Q: Here is the target, a C40 family peptidase from Lactobacillaceae: MSEISVKRNPVSLNGKSKDQVVSELISVAKEQLGKPYVWNGKGPDNFDCSGLMQYVFKQVTGQNIGGWTVPQESIGSHVAISDLQPGDLVFWGDPGATYHVGLYIGDNQYLNALRPGTNVKIDSISSSFAPSFGVRVF

And here is the starting design, a 66-residue minibinder: QLSEKDFKRIVEALGKIPEEHIWFLHNYVMGGNFSKKERKRILRELLKKYKKSKKARKVIKKLLKQ

The predicted pose of the binder on its target:
């Protein structure tokens, strides 16, 4: 048993379809494009990587998924990068030792708050900064 | 409270961060619930992993001072 494992924290659809919730997550996330990265930023004016995910999920589902990447790993099932679908979270680093997170929006793209000096933006998955795994929330 | 096994696993995992992306170490080390002693121990082990990288060592040394 892993000493670093985190408690599962599943997210409810609250009677909405999976497709509707995923569409709303992506729409709300896109509304944040252009806002600055700030360490410990959790919205609405600025974000860090996990703070952006926390904000977006709170706005759409009412649920708090946590403000750090490690707890956010536990809100769904792990999937391989080759199996990513829109609405999945995408993680960098080994499970329990993750250090970055974004929202997969399809077409090999994810939306994220990367680091100081950047704004919330859409990036493409690339070998130069390869993610490790995804999390299928729904 | 981390076991020796967990310390080794954490150091191995974080040591995989490419040096050009070493800034992201900040997110894990400063975001976690590590004691100051645990944080410093992890960072000292990471200095060994990045012996040949002036850039990575600079980032790690800055974190050690926090």
């Amino acid at each position: 048993m892993s000493e670093i494992s985190v408690k599962r924290n599943p997210v409810s659809l609250n009677g909405k379809s999976k497709d509707q919730v995923v569409s709303e997550l992506i729409s709300v996330a896109k509304e944040q494009l252009g806002k600055p990265y700030v360490w410990n930023g959790k919205g609405p004016d600025n974000f860090d990587c996990s703070g952006l995910m926390q904000y977006v999920f709170k706005q759409v589902t009412g649920q708090n998924i946590g403000g750090w990447t490690v707890p956010q790993e536990s809100i769904g099932s792990h999937v391989a990068i080759s199996d990513l679908q829109p609405g999945d979270l995408v993680f960098w680093g080994d499970p329990g030792a993750t250090y970055h997170v974004g929202l997969y929006i399809g077409d090999n793209q994810y939306l994220n708050a990367l680091r100081p000096g950047t704004n919330v933006k859409i990036d493409s998955i690339s070998s130069s900064f390869a993610p490790s795994f995804g999390v299928r929330v729904f | 409270q981390l076991s020796e096994k967990d310390f080794k696993r954490i150091v191995e995992a974080l040591g995989k961060i490419p040096e050009e992306h070493i800034w992201f170490l900040h997110n894990y080390v400063m975001g976690g619930n590590f004691s100051k002693k645990e944080r410093k121990r992890i960072l000292r082990e990471l200095l060994k992993k990045y012996k040949k990288s002036k850039k990575a060592r600079k980032v790690i040394k800055k974190l050690l001072k926090q």

What does the site look like?

A: It is mostly loops, rich in aromatic residues such as the target's Y37, W39, W68 and F129, with Y99 and H100 on a strand. The binder presents its second helix, including W23, F24, H26, N27, Y28 and M30, while its first helix reaches the target's I4 and D94. All structures and binding outcomes here are computed, not measured.

Q: Is predicted binding worse or better with G to A at position 32 of the binder?

A: Worse. This loop glycine only grazes the target's W68, and alanine rests against it. The added contact doesn't explain the decline; perhaps the loop needs glycine's backbone freedom. The starting design remains the running best.

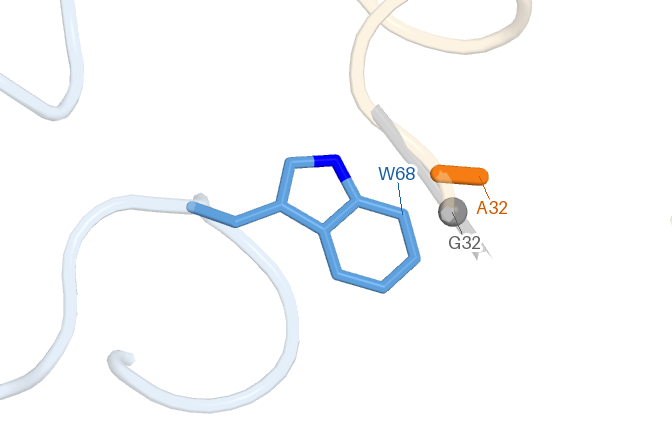
G to A at position 32 beside the target's W68, with the old side chain gray, the new one orange and target residues blue. Dashes in these pictures mark polar contacts in a single prediction; only those that persist from model to model count as bonds in the text.

Q: W to F at position 23: keep or toss, binding-wise?

A: Keep; predicted binding improves. Tryptophan lies against the target's Y37, R115 and P116, while phenylalanine retains only R115. Elsewhere, the binder's H26 gains a hydrogen bond to the target's Y37, and its Y28 and F34 make new contacts with W68, though its R9 loses a hydrogen bond. The smaller ring may let the helix settle better. This becomes the running best.

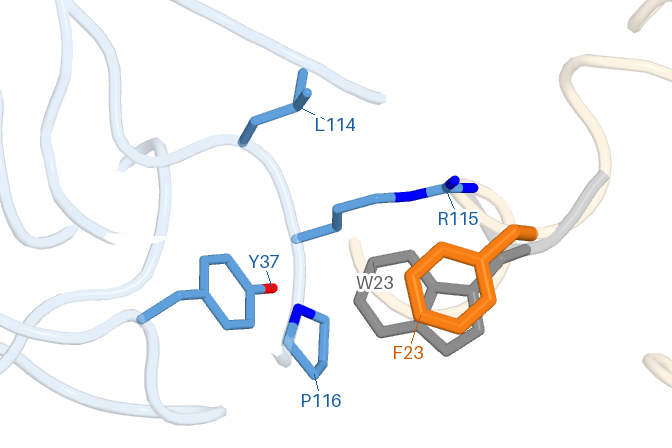
W to F at position 23, with the target's Y37, L114, R115 and P116.

Q: Would H to I at position 26 likely compromise the binder's hold?

A: Unlikely; the predicted hold stays about the same. Both side chains lean on the target's W39, but isoleucine cannot make histidine's hydrogen bond to Y37, so that bond seems dispensable. The running best keeps histidine.

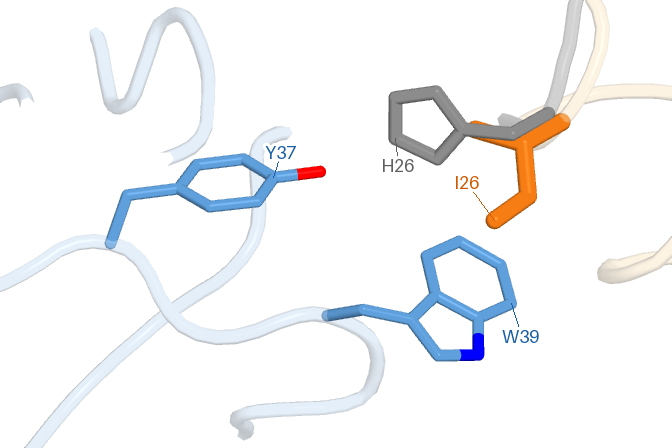
H to I at position 26, with the target's Y37 and W39.

Q: Does F to W at position 24 improve, impair or maintain binding?

A: It likely impairs it severely. Phenylalanine sits among the target's Y99, L114 and F129. Tryptophan keeps these, adds H100 and hydrogen-bonds to the L114 backbone, but the binder's H26 and N27 lose hydrogen bonds to the target's Y37 and W68. The larger ring may nudge the helix out of place, so phenylalanine stays.

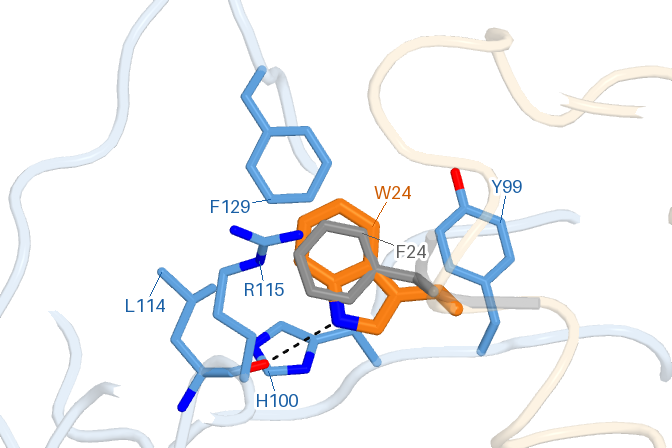
F to W at position 24, with the target's Y99, H100, L114 and F129.

Q: Does the variant with F to L at position 23 hold on more tightly?

A: Seemingly not; its predicted grip loosens greatly. Phenylalanine rests on the target's R115, whereas with leucine the binder cannot be placed reliably. A flat ring may suit that arginine better than a branched chain does. The mutation is dropped.

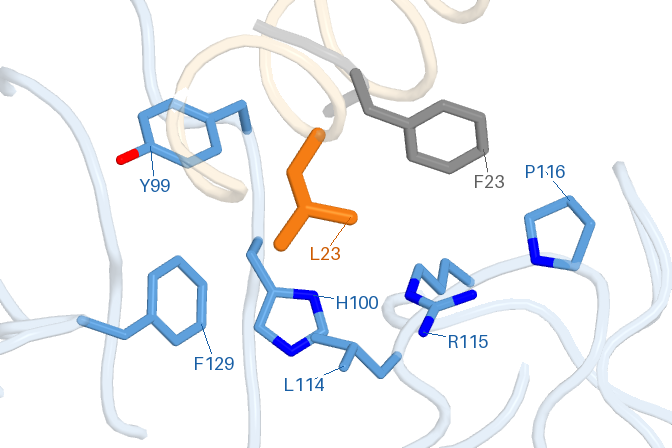
F to L at position 23, with the target's L114, R115 and P116.

Q: With R to K at position 9, N to Y at position 27 and R to K at position 41, would binding suffer?

A: No, it is predicted to improve. Asparagine at 27 hydrogen-bonds to the target's Y37 and Y99 backbone. Tyrosine instead fits against C49, W68, T69 and Y99, and hydrogen-bonds to S50 and the T69 backbone, combining a broad ring with a polar tip. Position 9 loses its salt bridge to the target's E3, and position 41 makes no lasting contact either way. Tyrosine is a plausible cause, but this design cannot separate the mutations. All three enter the running best.

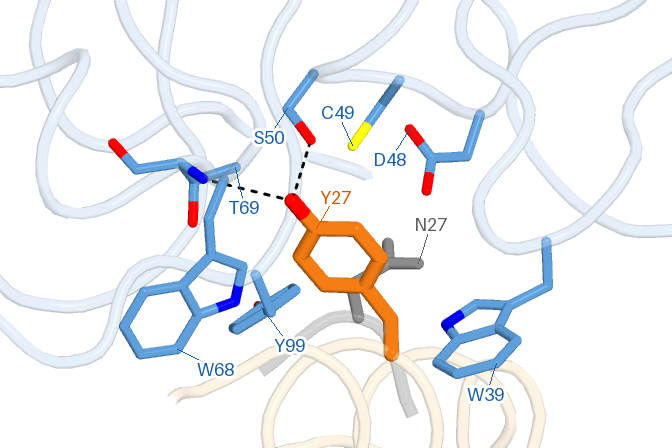
N to Y at position 27, with the target's C49, S50, W68, T69 and Y99.

Q: Is predicted binding worse or better with Y to N at position 28?

A: Far worse. Tyrosine lies against the target's W68 and A97 and hydrogen-bonds to the G96 backbone. Asparagine yields no dependable placement, probably because it lacks both the reach and the ring. Tyrosine stays.

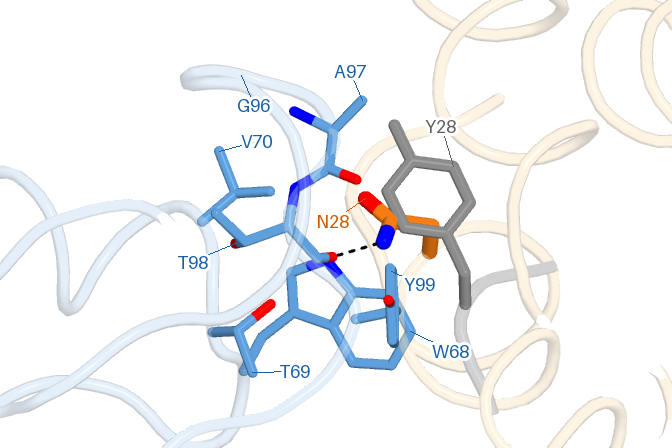
Y to N at position 28, with the target's W68, G96 and A97.

Q: Keep or toss F to M at position 24?

A: Keep; computed binding improves. Methionine retains the target's Y99, H100 and F129 but gives up L114. The binder's L14, P18 and H21 now reach the target's Y99, F129 and L114, respectively, although its K16 loses a salt bridge to D94 and its F23 leaves R115. A slim, flexible chain may let the neighbours draw closer. This is the new running best.

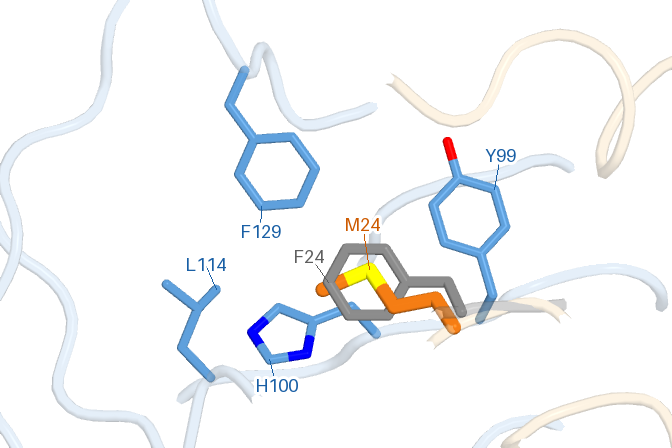
F to M at position 24, with the target's Y99, H100, L114 and F129.

Q: Would K to E at position 5, I to A at position 17 and Y to D at position 28 compromise the hold?

A: Yes, likely by a wide margin, and no convincing arrangement emerges. The binder's K5 has no stable contact to lose, but its I17 rests on the target's Y99, and its Y28 on W68, A97 and T98. Shortening either could cost nonpolar contact, though the blame cannot be divided. None is kept.

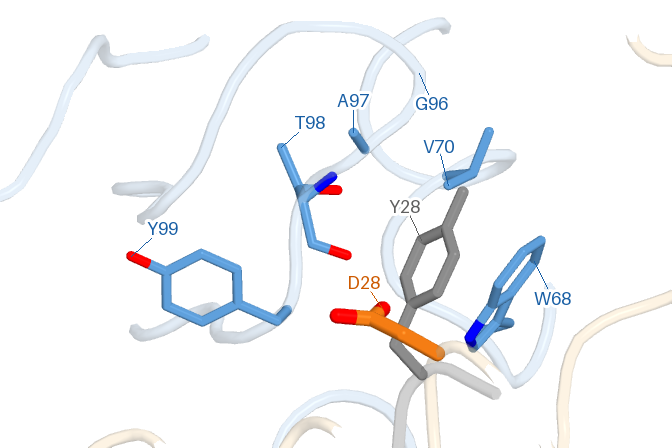
Y to D at position 28, laid onto the earlier design's pose, with the target's W68, G96, A97 and T98.

Q: Does Y to V at position 27 improve, impair or maintain binding?

A: It likely impairs it greatly. Valine still touches the target's C49 and Y99, with a backbone hydrogen bond to W68, but loses the packing against D48, W68 and T69 and the hydrogen bonds to S50 and T69. This suggests that tyrosine's length and hydroxyl matter here, and it is retained.

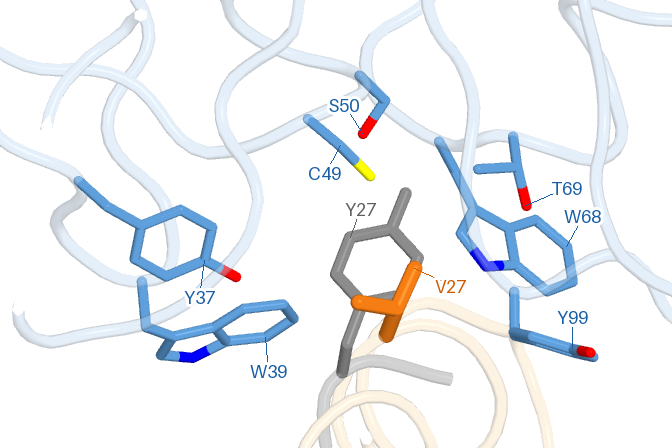
Y to V at position 27, with the target's C49, S50, W68, T69 and Y99.

Q: Does F to M at position 23 give a tighter grip?

A: Seemingly not; the predicted grip is far looser. In the running best, phenylalanine sits against the target's Y37, W39 and P116. With methionine the binder docks differently, putting this residue against Y99, H100, L114, R115 and F129. The ring may help fix the binder's orientation, and it stays.

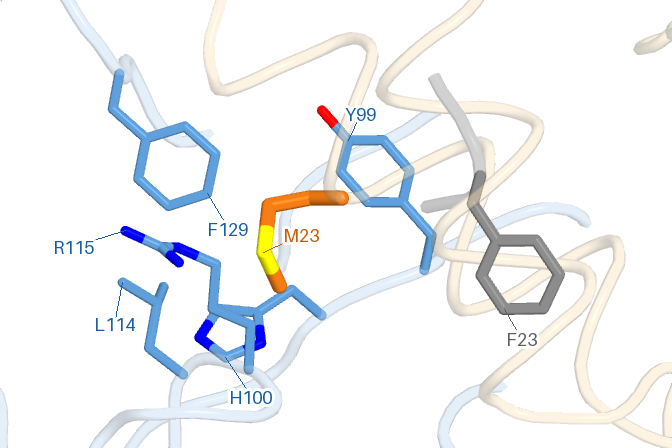
F to M at position 23, with the old binder laid onto the new pose, near the target's Y99, H100, L114, R115 and F129.

Q: Would binding suffer with K to R at position 9, I to V at position 17 and F to M at position 23?

A: Yes, heavily, according to the prediction. The binder again shifts, with methionine meeting the same target residues as before. Valine loses isoleucine's contact with the target's Y99, and arginine makes no lasting contact where lysine brushed A97. Methionine alone produces a large drop, so this says little about the other two. All are discarded.

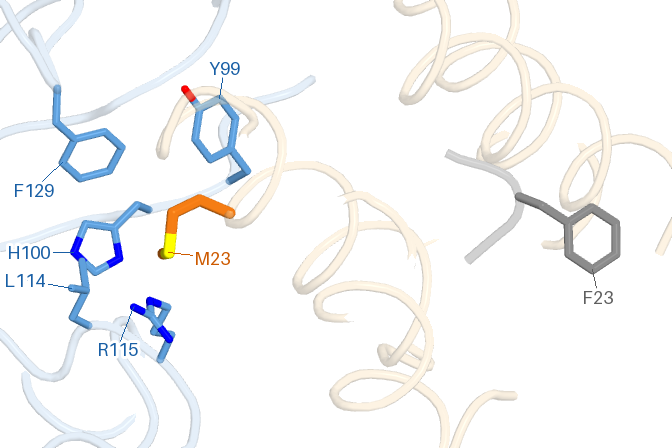
F to M at position 23, with the old binder laid onto the new pose, beside the target's Y99, H100, L114, R115 and F129.

Q: Is computed binding worse or better with M to L at position 24?

A: Much worse. Methionine nestles among the target's Y99, H100 and F129, while leucine leaves the binder's position uncertain. Being nonpolar is apparently not enough: leucine's branched end may fit poorly where a straight chain or a single flat ring can go. Methionine stays.

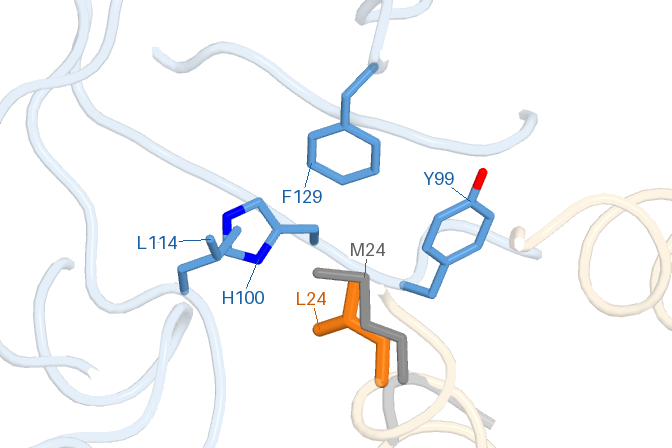
M to L at position 24, laid onto the earlier design's pose, with the target's Y99, H100 and F129.

Q: I to F at position 17: keep or toss?

A: Toss; predicted binding falls sharply. Isoleucine, in a binder loop, leans on the target's Y99, and phenylalanine gives no reliable complex. The ring may be too bulky for that space.

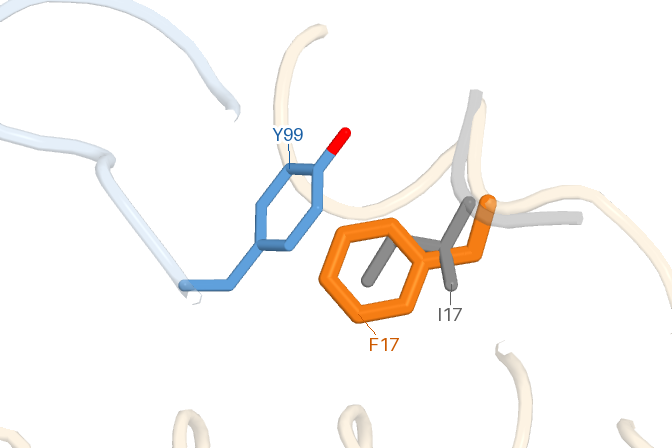
I to F at position 17, laid onto the earlier design's pose, with the target's Y99.

Q: Would F to Y at position 34 compromise the hold?

A: Yes, it is expected to weaken greatly. This loop phenylalanine lies against the target's W68, and with tyrosine no trustworthy placement is found. The contacts don't show why one added hydroxyl costs so much. Phenylalanine stays.

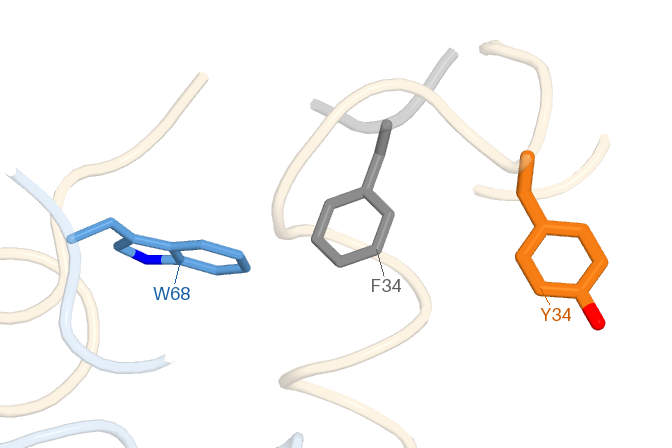
F to Y at position 34, laid onto the earlier design's pose, with the target's W68.

Q: Does E to A at position 20 improve, impair or maintain binding?

A: It likely impairs it badly, leaving the docking unresolved. The loop glutamate only skims the target's R115, too little to explain this, though its negative charge might favor that arginine from a distance. The running best is unchanged.

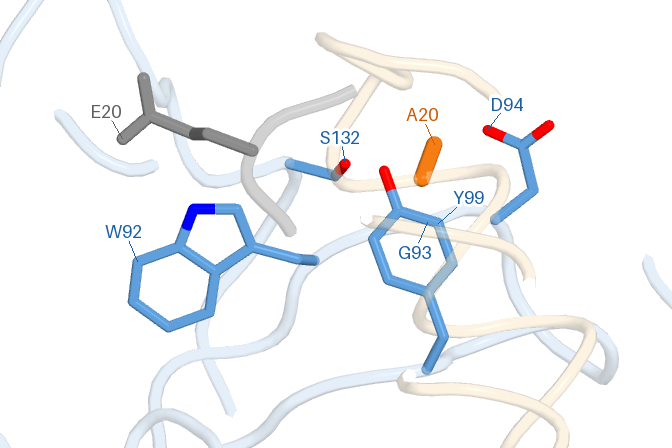
E to A at position 20, laid onto the earlier design's pose, with the target's W92, D94 and Y99.

Q: Does the binder hold more tightly with I to L at position 17, M to F at position 24 and Y to L at position 28?

A: Seemingly not; the predicted hold is far weaker, with no clear placement. All three original residues touch the target, around Y99 and W68. Phenylalanine at 24 was tolerated earlier, so the leucines are more suspect, especially as leucine cannot make tyrosine's hydrogen bond to the target's G96. Neither is tested alone, and nothing carries forward.

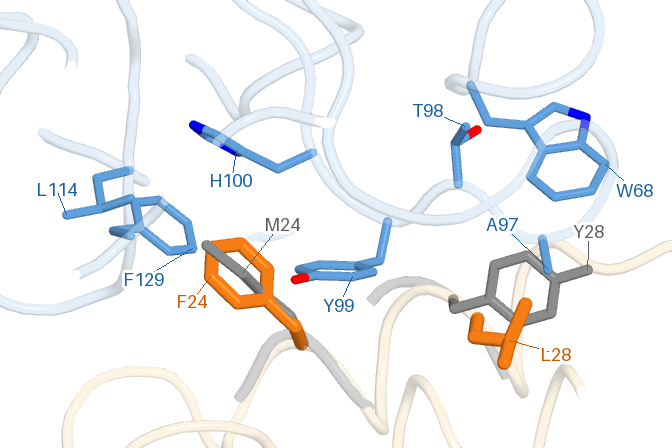
M to F at position 24 and Y to L at position 28, with the target's W68, A97, Y99, H100 and F129.

Q: With G to Y at position 31, would binding suffer?

A: Yes, it is predicted to suffer greatly. Glycine, in the second helix, just brushes the target's W39 and W68. Tyrosine presses against both and D48, and hydrogen-bonds to N40, K42 and D48. These gains don't explain the drop, though fitting a large ring here may strain the interface. Glycine stays.

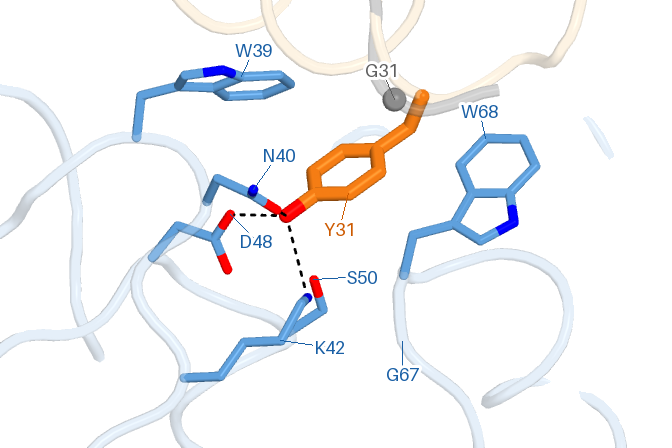
G to Y at position 31, with the target's W39, N40, K42, D48 and W68.

Q: Which design is best overall?

A: The one carrying R to K at positions 9 and 41, W to F at position 23, F to M at position 24 and N to Y at position 27. It is predicted to bind far better than the start, with a confidently modelled interface.

Its sequence is: QLSEKDFKKIVEALGKIPEEHIFMLHYYVMGGNFSKKERKKILRELLKKYKKSKKARKVIKKLLKQ

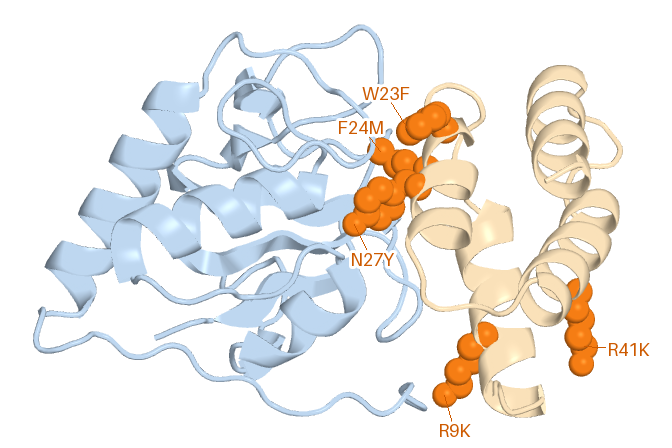
The whole final complex, with the target pale blue, the binder pale orange and side chains that differ from the start as orange spheres.

Q: What does this target want from a binder?

A: The predictions favor a helix with closely fitted side chains at positions 23, 24, 27 and 28. Position 23 prefers phenylalanine, against the target's Y37, W39 and P116, and position 24 prefers methionine, among Y99, H100 and F129. Positions 27 and 28 favor tyrosines, whose rings meet the target's W68 while they hydrogen-bond to S50, T69 and G96. Around this core, the predictions favor keeping the binder's I17, E20 and F34, while position 26 accepts histidine or isoleucine.

They argue against leucine or tryptophan at 23 or 24, methionine at 23, shortening either tyrosine, and replacing the glycines at 31 and 32 with the larger residues tried. Extra contacts alone do not ensure better predicted binding.